A phenylalanine on a helix of the target offers its ring to the binder, with positively charged side chains on one side and an aspartate on the other. The target is an AraC family transcriptional regulator from Candidatus Woesebacteria, or possibly one domain of it. All structures and binding effects here are model predictions, and experiments might disagree with them.

Target sequence: MQIIEGLLIVNIPQSVKYFMERENNRFNKEVSLFRKLSFLDLPLFDFAVFGSAPMVAHGLKRSINDLDVIARKSAWEKAKTFGTPEVSRSKFGSVISLMGGAIEVFDQWPPEGKWNIDKLIDEAEIINGLRFVRLEVVAEWKRDSSRRKDLEDITQIENFLRRYRGDQ

Starting minibinder, 75 residues: MSERIKNILKKFESFKPYVTSPEAKKLYEETKKELEKGNTFKAGDKLKELAKLYEGKPEYKDLKRSMTLLAMEMF

Folding the sequences together gives this model.
């Protein structure tokens, strides 16, 4: 079965076909990451993609090296069938690291007391059938982290939000 | 054949003793053929289909998990 054409699993909508054709014109690392994630069959209402991936989903960043996922309830339980939870590097919550770190599933997001996982997932933006943590939250998280590599990312998000969403 | 695909094939071939139904045998052979051609994305999809045949069968929980993780390696 070919990746782009000849998929016999579904009638492929035109928008999905166009997206697949665009991905063939560049490195497909993020497509590989999202395909890996999809194979876990995590309950869709109980997880959201965080980190820099929401920027990719909005077209603000070209590529990422890994997926950071926040999960609750049955999605967290499903993720535990694939890997063993360990204390996260932040010491707040647990992480299940899969595929050599390419996919990391968290049951909390640092720092303690700042983020509510249920709110992050419930208010996530749905893009191509997946929940992505809102860009406003991603930008706030990156500002709090004070990482030099995040300065360009923060600028891209802020410009997008100002242009398309006002003062949200 | 790349070393990556050789390693994937070794792991994949370990599933053969558990592939007994006609449907499972067909998916197994199709997956093998795609791997030998280097079509790892197609092979991953077919291996996921094969793993789904063991859904809801507690005695095959570890097999289904192993097939799914290997399919993820193909991307």
């Amino acid at each position: 079965m070919q990746i782009i054409e000849g998929l016999l699993i579904v009638n492929i909508p035109q928008s999905v076909k166009y997206f697949m054709e665009r991905e063939n014109n560049r490195f497909n690392k993020e497509v590989s990451l999202f395909r890996k994630l999809s194979f876990l069959d995590l309950p869709l209402f109980d997880f959201a993609v965080f980190g820099s991936a929401p920027m990719v989903a909005h077209g603000l960043k070209r590529s990422i090296n890994d997926l950071d996922v926040i999960a609750r309830k049955s999605a967290w339980e499903k993720a535990k069938t694939f890997g063993t939870p360990e204390v996260s590097r932040s010491k707040f919550g647990s992480v299940i690291s899969l595929m050599g770190g390419a996919i990391e599933v968290f049951d909390q997001w640092p720092p303690e007391g700042k983020w509510n996982i249920d709110k992050l997932i419930d208010e996530a933006e749905i893009i191509n059938g997946l929940r992505f943590v809102r860009l406003e939250v991603v930008a706030e998280w990156k500002r709090d982290s004070s990482r030099r590599k995040d300065l360009e990312d923060i600028t891209q998000i802020e410009n997008f939000l100002r242009r398309y969403r006002g003062d949200q | 054949m790349s070393e990556r695909i050789k390693n994937i094939l070794k792991k994949f071939e370990s599933f053969k003793p558990y592939v007994t139904s006609p449907e499972a045998k067909k998916l197994y052979e199709e997956t093998k053929k795609e791997l030998e051609k280097g079509n790892t994305f197609k092979a991953g999809d077919k291996l996921k289909e094969l793993a789904k045949l063991y859904e809801g069968k507690p005695e095959y929980k570890d097999l289904k998990r192993s097939m799914t993780l290997l399919a993820m390696e193909m991307f």

That phenylalanine is Phe39. The binder faces it with its third and fourth helices and its tail, and the fourth helix also reaches target Phe82 and Met99. Each variant makes one substitution in the incumbent, the best design so far.

Q: Binder Leu69, on the fourth helix, rests against target Phe82. How should L69F rank against the incumbent in predicted binding?

A: Below it. The new ring still meets Phe82, but the binder shifts. Its Phe75 gains contact with target Lys36, while its Met72 loses a backbone hydrogen bond to that lysine. A rigid ring probably fits here less easily than leucine.

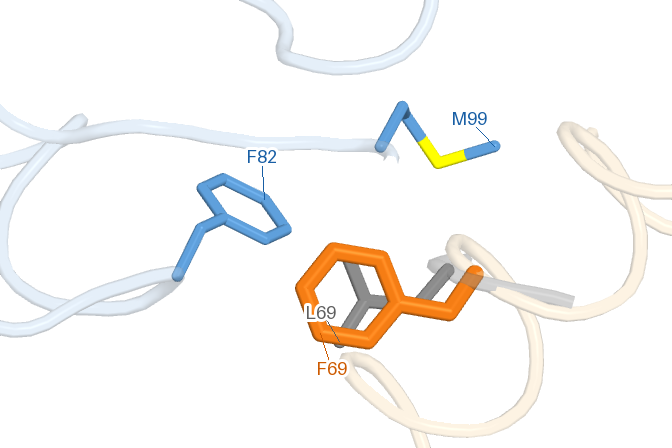
L69F near target Phe82 and Met99, with the old side chain gray, the new one orange and target residues blue. Here and below, any dashes link polar atoms that lie close in one sampled model; only those that persist from model to model count as bonds in the text.

Q: Binder Lys48, on the third helix, lies against target Phe39, hydrogen-bonds to its backbone and forms a salt bridge with target Asp41. Is predicted binding enhanced by K48M?

A: No, it is greatly diminished, and no reliable bound arrangement emerges. Methionine keeps a long hydrocarbon-like chain but cannot donate a hydrogen bond, which suggests that this position needs a polar tip.

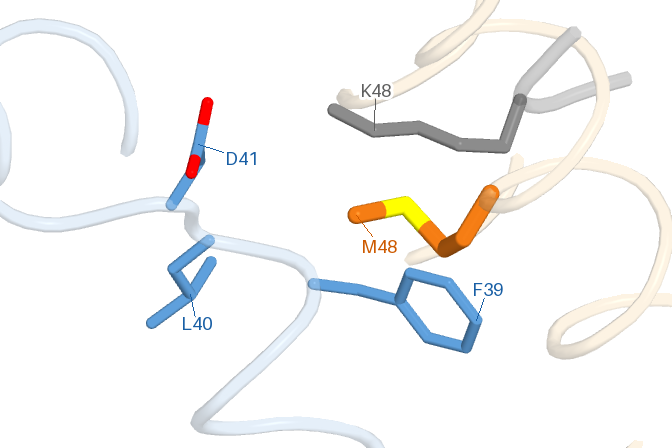
K48M beside target Phe39, Leu40 and Asp41.

Q: Binder Ala71, on the fourth helix, touches target Phe39. Would you expect A71V to destabilise the complex?

A: Yes, probably severely, and the binder can no longer be placed with confidence. Valine branches close to the backbone, so it may crowd the ring, and it suits a helix less well than alanine.

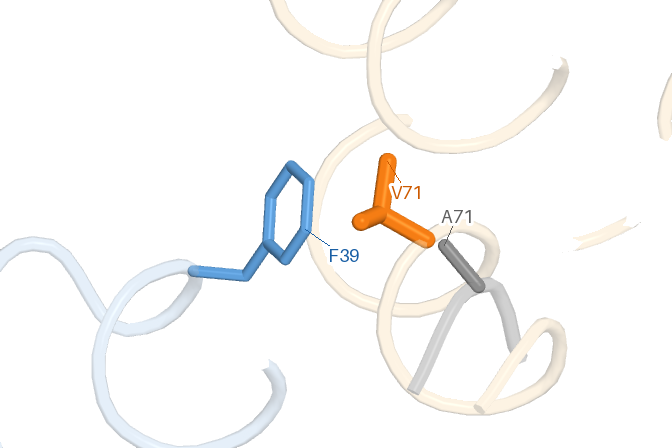
A71V beside target Phe39.

Q: Binder Gly44, on the third helix, only grazes target Phe39. Is the binder predicted to bind better with G44A?

A: Yes, better. The added methyl group sits against Phe39, and binder Phe75 gains contact with target Lys36. Alanine plausibly fills a small gap while steadying the helix. G44A joins the incumbent.

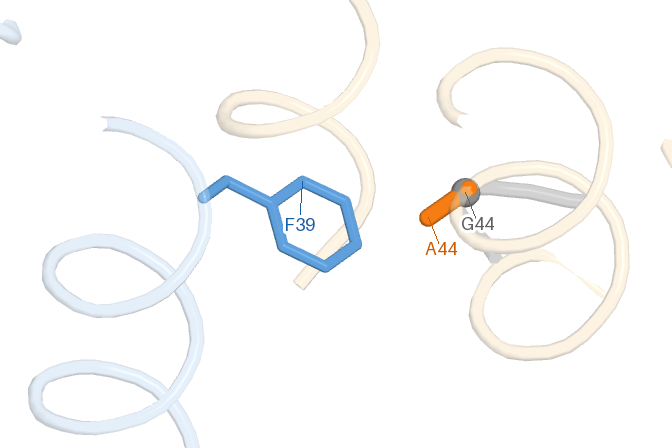
G44A beside target Phe39.

Q: Consider binder Leu69 again, against target Phe82. Can L69R be regarded as beneficial for modelled binding?

A: No, it is strongly detrimental. Arginine merely brushes target Thr81, and the binder moves. Binder Met72 reaches Phe82 but loses its hydrogen bond to target Lys36, while binder Arg65 leaves Phe82 and binder Lys64 moves away from target Lys78. A long, charged side chain seems a poor match for this nonpolar patch.

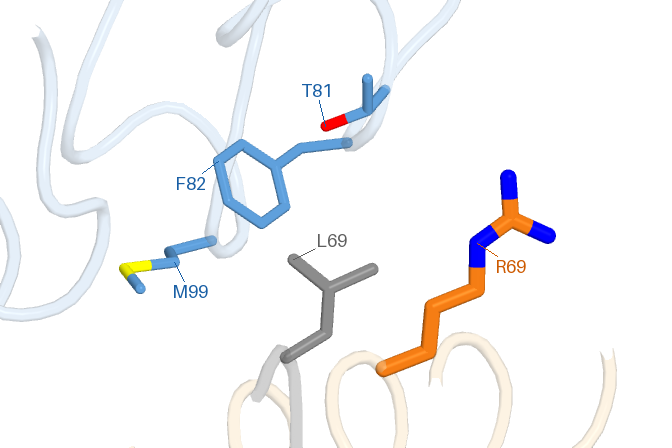
L69R near target Thr81, Phe82 and Met99.

Q: Phe75, the binder's last residue, lies across target Ser32, Arg35, Lys36 and Phe39, with a backbone hydrogen bond to Lys36. What is the expected outcome of F75E?

A: Binding is likely much impaired, and no dependable docking is found. Glutamate might seem a natural partner for arginine and lysine, but their long stems and Phe39 form a surface that apparently needs hydrophobic cover.

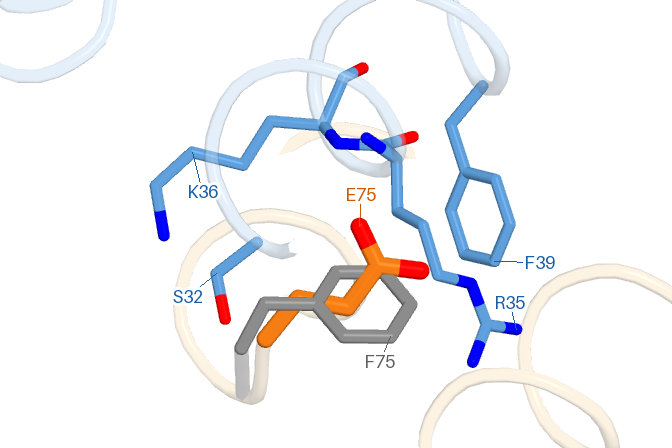
F75E, laid onto the earlier design's pose, with target Ser32, Arg35, Lys36 and Phe39.

Q: With binder Phe75 still covering that stretch of target helix, where should F75L rank in predicted binding?

A: Above the incumbent. Leucine keeps the packing with target Arg35, Lys36 and Phe39, although the hydrogen bond to Lys36 goes, as does a contact between binder Glu73 and target Met99. Those losses do not explain a gain; perhaps leucine simply fits more comfortably. F75L is carried forward.

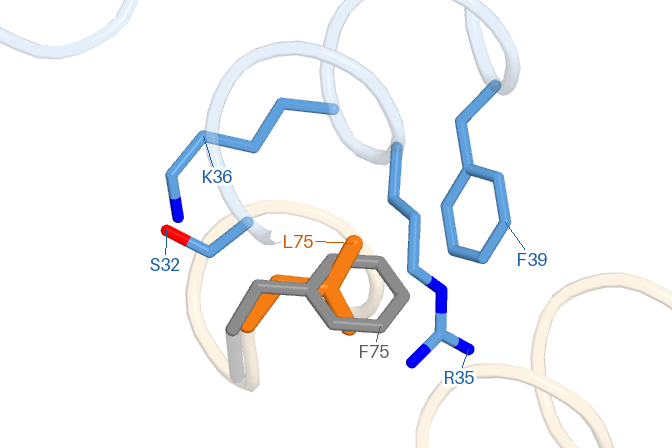
F75L among target Ser32, Arg35, Lys36 and Phe39.

Q: Binder Lys48 bridges target Phe39 and Asp41. Does K48Y enhance computed binding?

A: Yes, it does. Tyrosine lies against both residues and hydrogen-bonds to Asp41. Elsewhere, binder Phe41 gains a backbone hydrogen bond to target Arg35, binder Glu55 pairs with target Lys78, and binder Leu69 reaches target Met99. Lysine and tyrosine share a hydrogen-bond donor that methionine lacks, so the donor probably matters more than the charge. K48Y is kept.

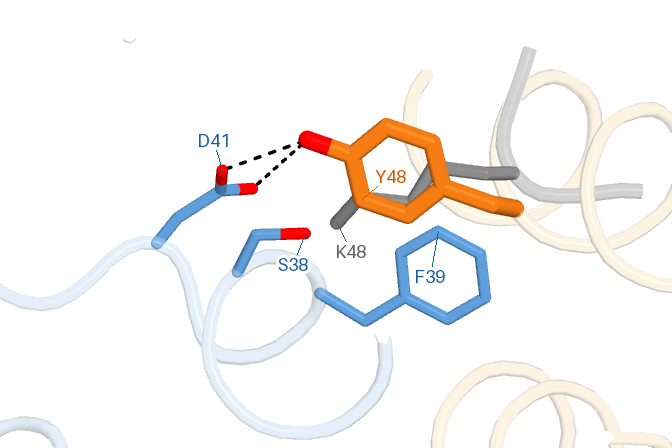
K48Y with target Ser38, Phe39 and Asp41.

Q: Binder Leu75 now covers target Arg35, Lys36 and Phe39, and its backbone hydrogen-bonds to target Ser32. Would you expect L75P to destabilise the complex?

A: Yes, likely a great deal, with no trustworthy placement remaining. Proline lacks leucine's reach and constrains the backbone, and either could pull the tail off this surface.

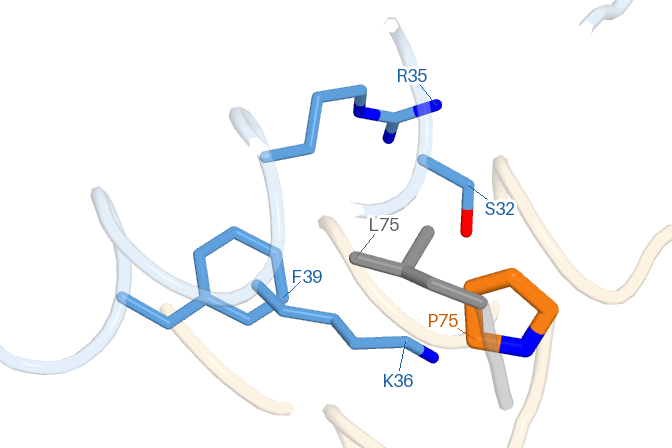
L75P, laid onto the earlier design's pose, with target Ser32, Arg35, Lys36 and Phe39.

Q: Binder Phe41, on the third helix, has a backbone hydrogen bond to target Arg35. Does modelled binding get better with F41V?

A: No, it stays about the same. Valine makes only glancing contact with Arg35, so neither the ring nor that bond appears essential. The incumbent keeps Phe41.

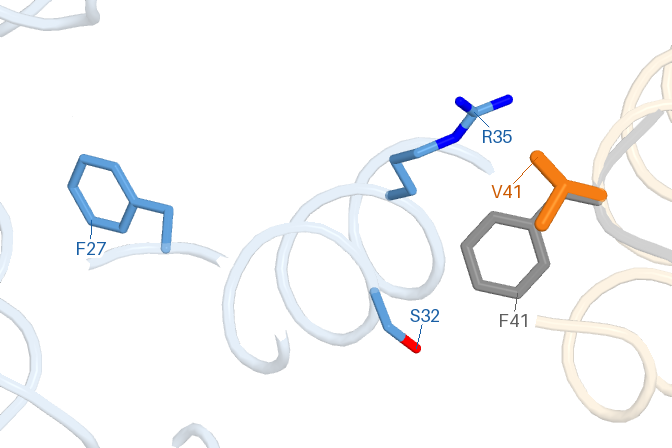
F41V near target Phe27, Ser32 and Arg35.

Q: Binder Ala44 sits against target Phe39. Can A44E be considered beneficial for predicted engagement?

A: No, it is highly detrimental, and the model settles on no convincing complex. A space that welcomes a methyl group probably cannot take a larger, charged side chain, even with target Arg35 nearby.

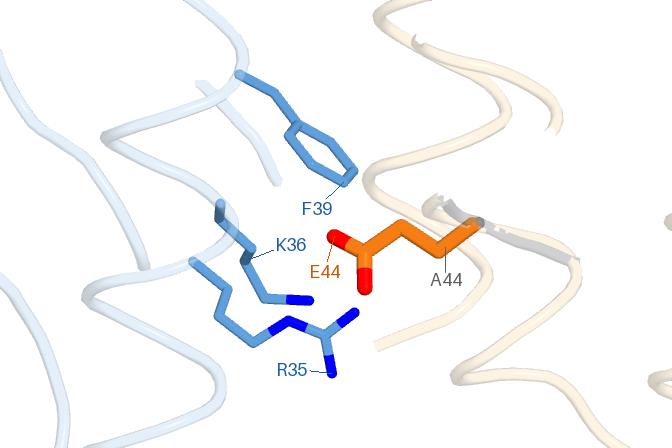
A44E, laid onto the earlier design's pose, with target Arg35, Lys36 and Phe39.

Q: Binder Lys52, on the third helix, forms a salt bridge with target Asp41. What binding outcome is expected from K52T?

A: It is likely impaired. Threonine keeps no lasting contact with the target. Being short and neutral, it presumably cannot replace the incumbent's remaining salt bridge to Asp41.

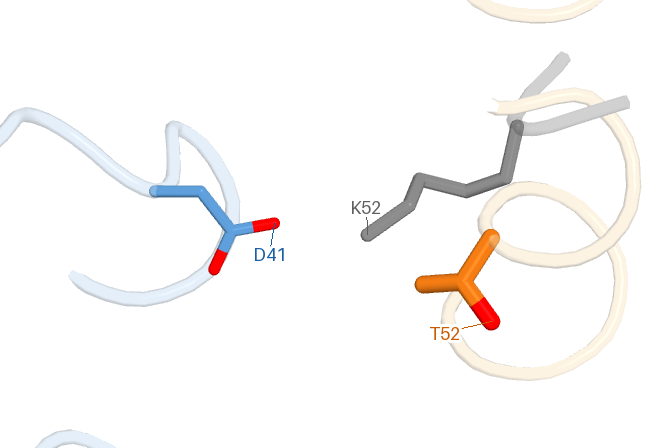
K52T near target Asp41.

Q: Binder Ala71 still touches target Phe39. How should A71S rank against the incumbent in predicted binding?

A: Far below it, with the binder's position left uncertain. Serine adds little bulk, but it brings a hydroxyl to a nonpolar contact. Taken with valine, this suggests that the position needs to be both small and nonpolar.

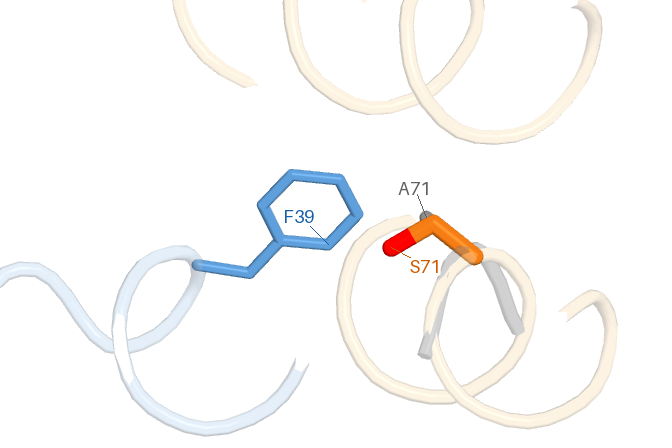
A71S, laid onto the earlier design's pose, beside target Phe39.

Q: Binder Phe41 meets target Arg35 through a backbone hydrogen bond. Is computed binding enhanced by F41Y?

A: No, it is essentially unaltered. Tyrosine keeps that bond and adds contact with target Phe27, to no evident benefit. As valine does about as well, this side chain seems peripheral, and Phe41 stays.

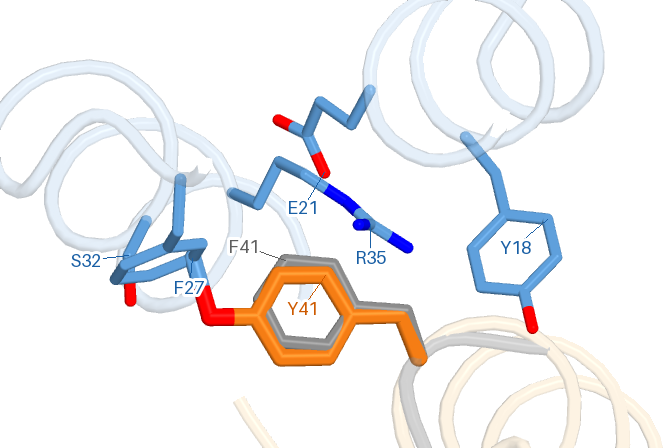
F41Y, with the old binder laid onto the new pose, near target Tyr18, Glu21, Phe27, Ser32 and Arg35.

Q: Return to binder Leu75, over target Arg35, Lys36 and Phe39. Would you expect L75S to destabilise the complex?

A: Yes, the predicted loss is large. Serine retains only the backbone hydrogen bond to target Ser32. Farther away, binder Tyr48 lets go of target Asp41, and binder Glu55 parts from target Lys78. The tail's hydrophobic packing may therefore help seat the whole binder.

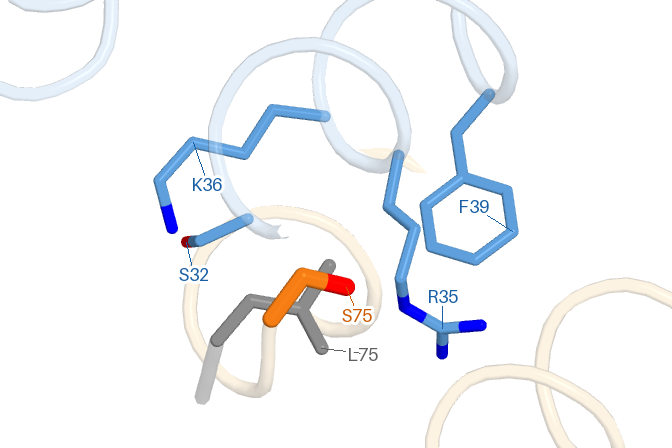
L75S among target Ser32, Arg35, Lys36 and Phe39.

Q: Binder Glu55, in the loop after the third helix, forms a salt bridge with target Lys78 but also lies near the like-charged target Asp41. Is the binder predicted to bind better with E55Q?

A: No, worse. Glutamine holds no persistent contact with the target. Removing the charge ends both attraction and repulsion, and the attraction appears to be worth more.

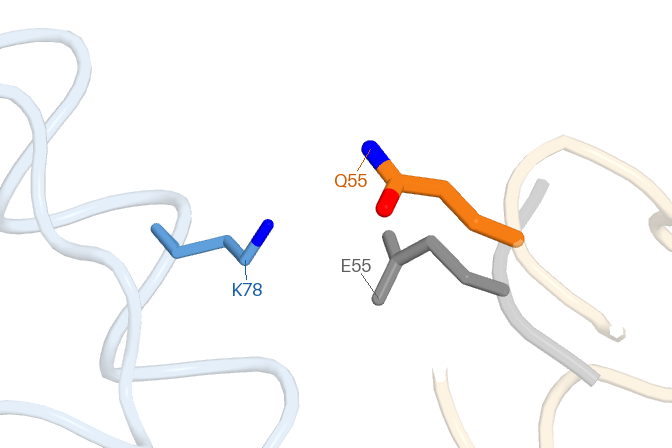
E55Q near target Lys78.

Q: Binder Lys64, on the fourth helix, sits close to another positive charge, target Lys78. Can K64E be regarded as beneficial for modelled binding?

A: No, it is sharply detrimental. Glutamate forms no stable contact with the target, and the binder shifts, losing the links from its Glu55, Leu69 and Met72 to target Lys78, Met99 and Lys36, respectively. The contacts leave the cause unclear, though an apparent repulsion is evidently no guarantee that reversing a charge helps.

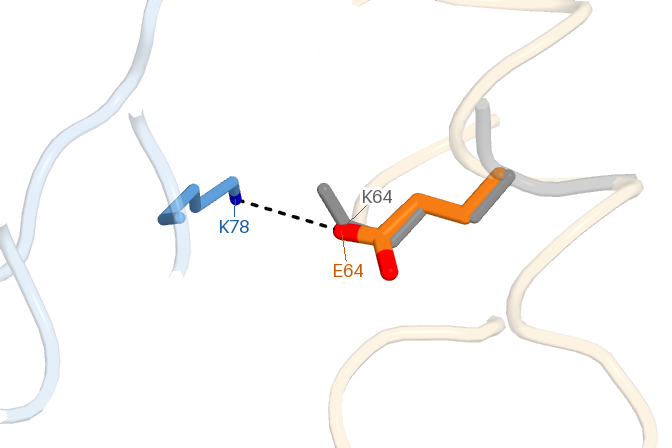
K64E, with the old binder laid onto the new pose, near target Lys78.

Q: Binder Leu69 now touches both target Phe82 and Met99. What is the expected outcome of L69Y?

A: Binding is likely much impaired. Tyrosine lies against Phe82 and hydrogen-bonds to its backbone, but it gives up Met99, and binder Met72 loses its backbone hydrogen bond to target Lys36. That bond also disappears with phenylalanine and arginine, suggesting that larger residues here unseat the fourth helix.

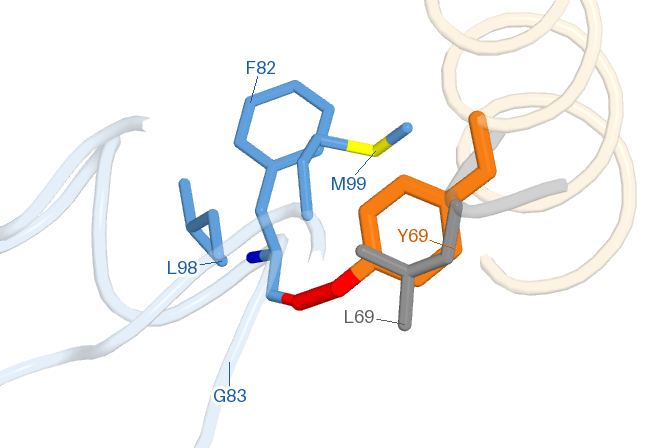
L69Y with target Phe82, Gly83, Leu98 and Met99.

The best design overall is G44A+K48Y+F75L. It ranks far above the starting design in predicted binding, and its interface is modelled with confidence.

Final sequence: MSERIKNILKKFESFKPYVTSPEAKKLYEETKKELEKGNTFKAADKLYELAKLYEGKPEYKDLKRSMTLLAMEML

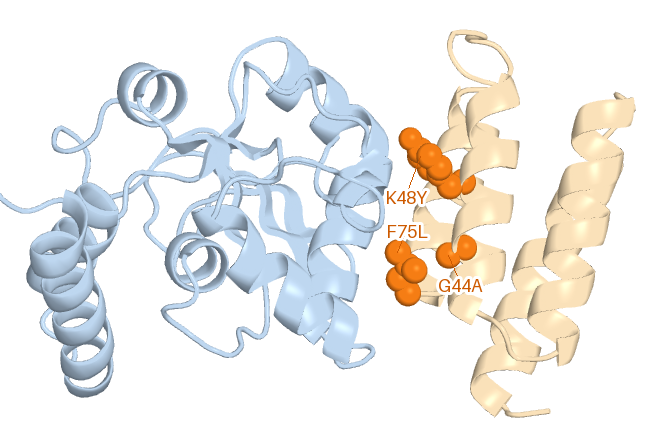
The final complex, with the target pale blue, the binder pale orange and the side chains that differ from the start as orange spheres.

What does this target want from a binder? The predictions favor a close, nonpolar fit around target Phe39. Alanine serves best of the residues tried at binder positions 44 and 71, and leucine at 75 covers the ring along with the stems of target Arg35 and Lys36. Leucine also suits binder position 69, against target Phe82 and Met99. Binder Thr68 and Met72 contribute to this packing, and binder Asp45 pairs with target Arg35, though none of them is tested by substitution.

Around that core, the predictions favor polar partners for the target's charges. Binder position 48 does best with tyrosine, which both touches Phe39 and hydrogen-bonds to target Asp41. Binder Lys52 and Glu55 are worth keeping for their salt bridges to target Asp41 and Lys78, while binder position 41 is tolerant.

On the binder, the predictions argue against added bulk or polarity at 44 and 71 beyond alanine, larger residues at 69, polar residues or proline at 75, loss of the hydrogen-bond donor at 48, and charge reversal at 64.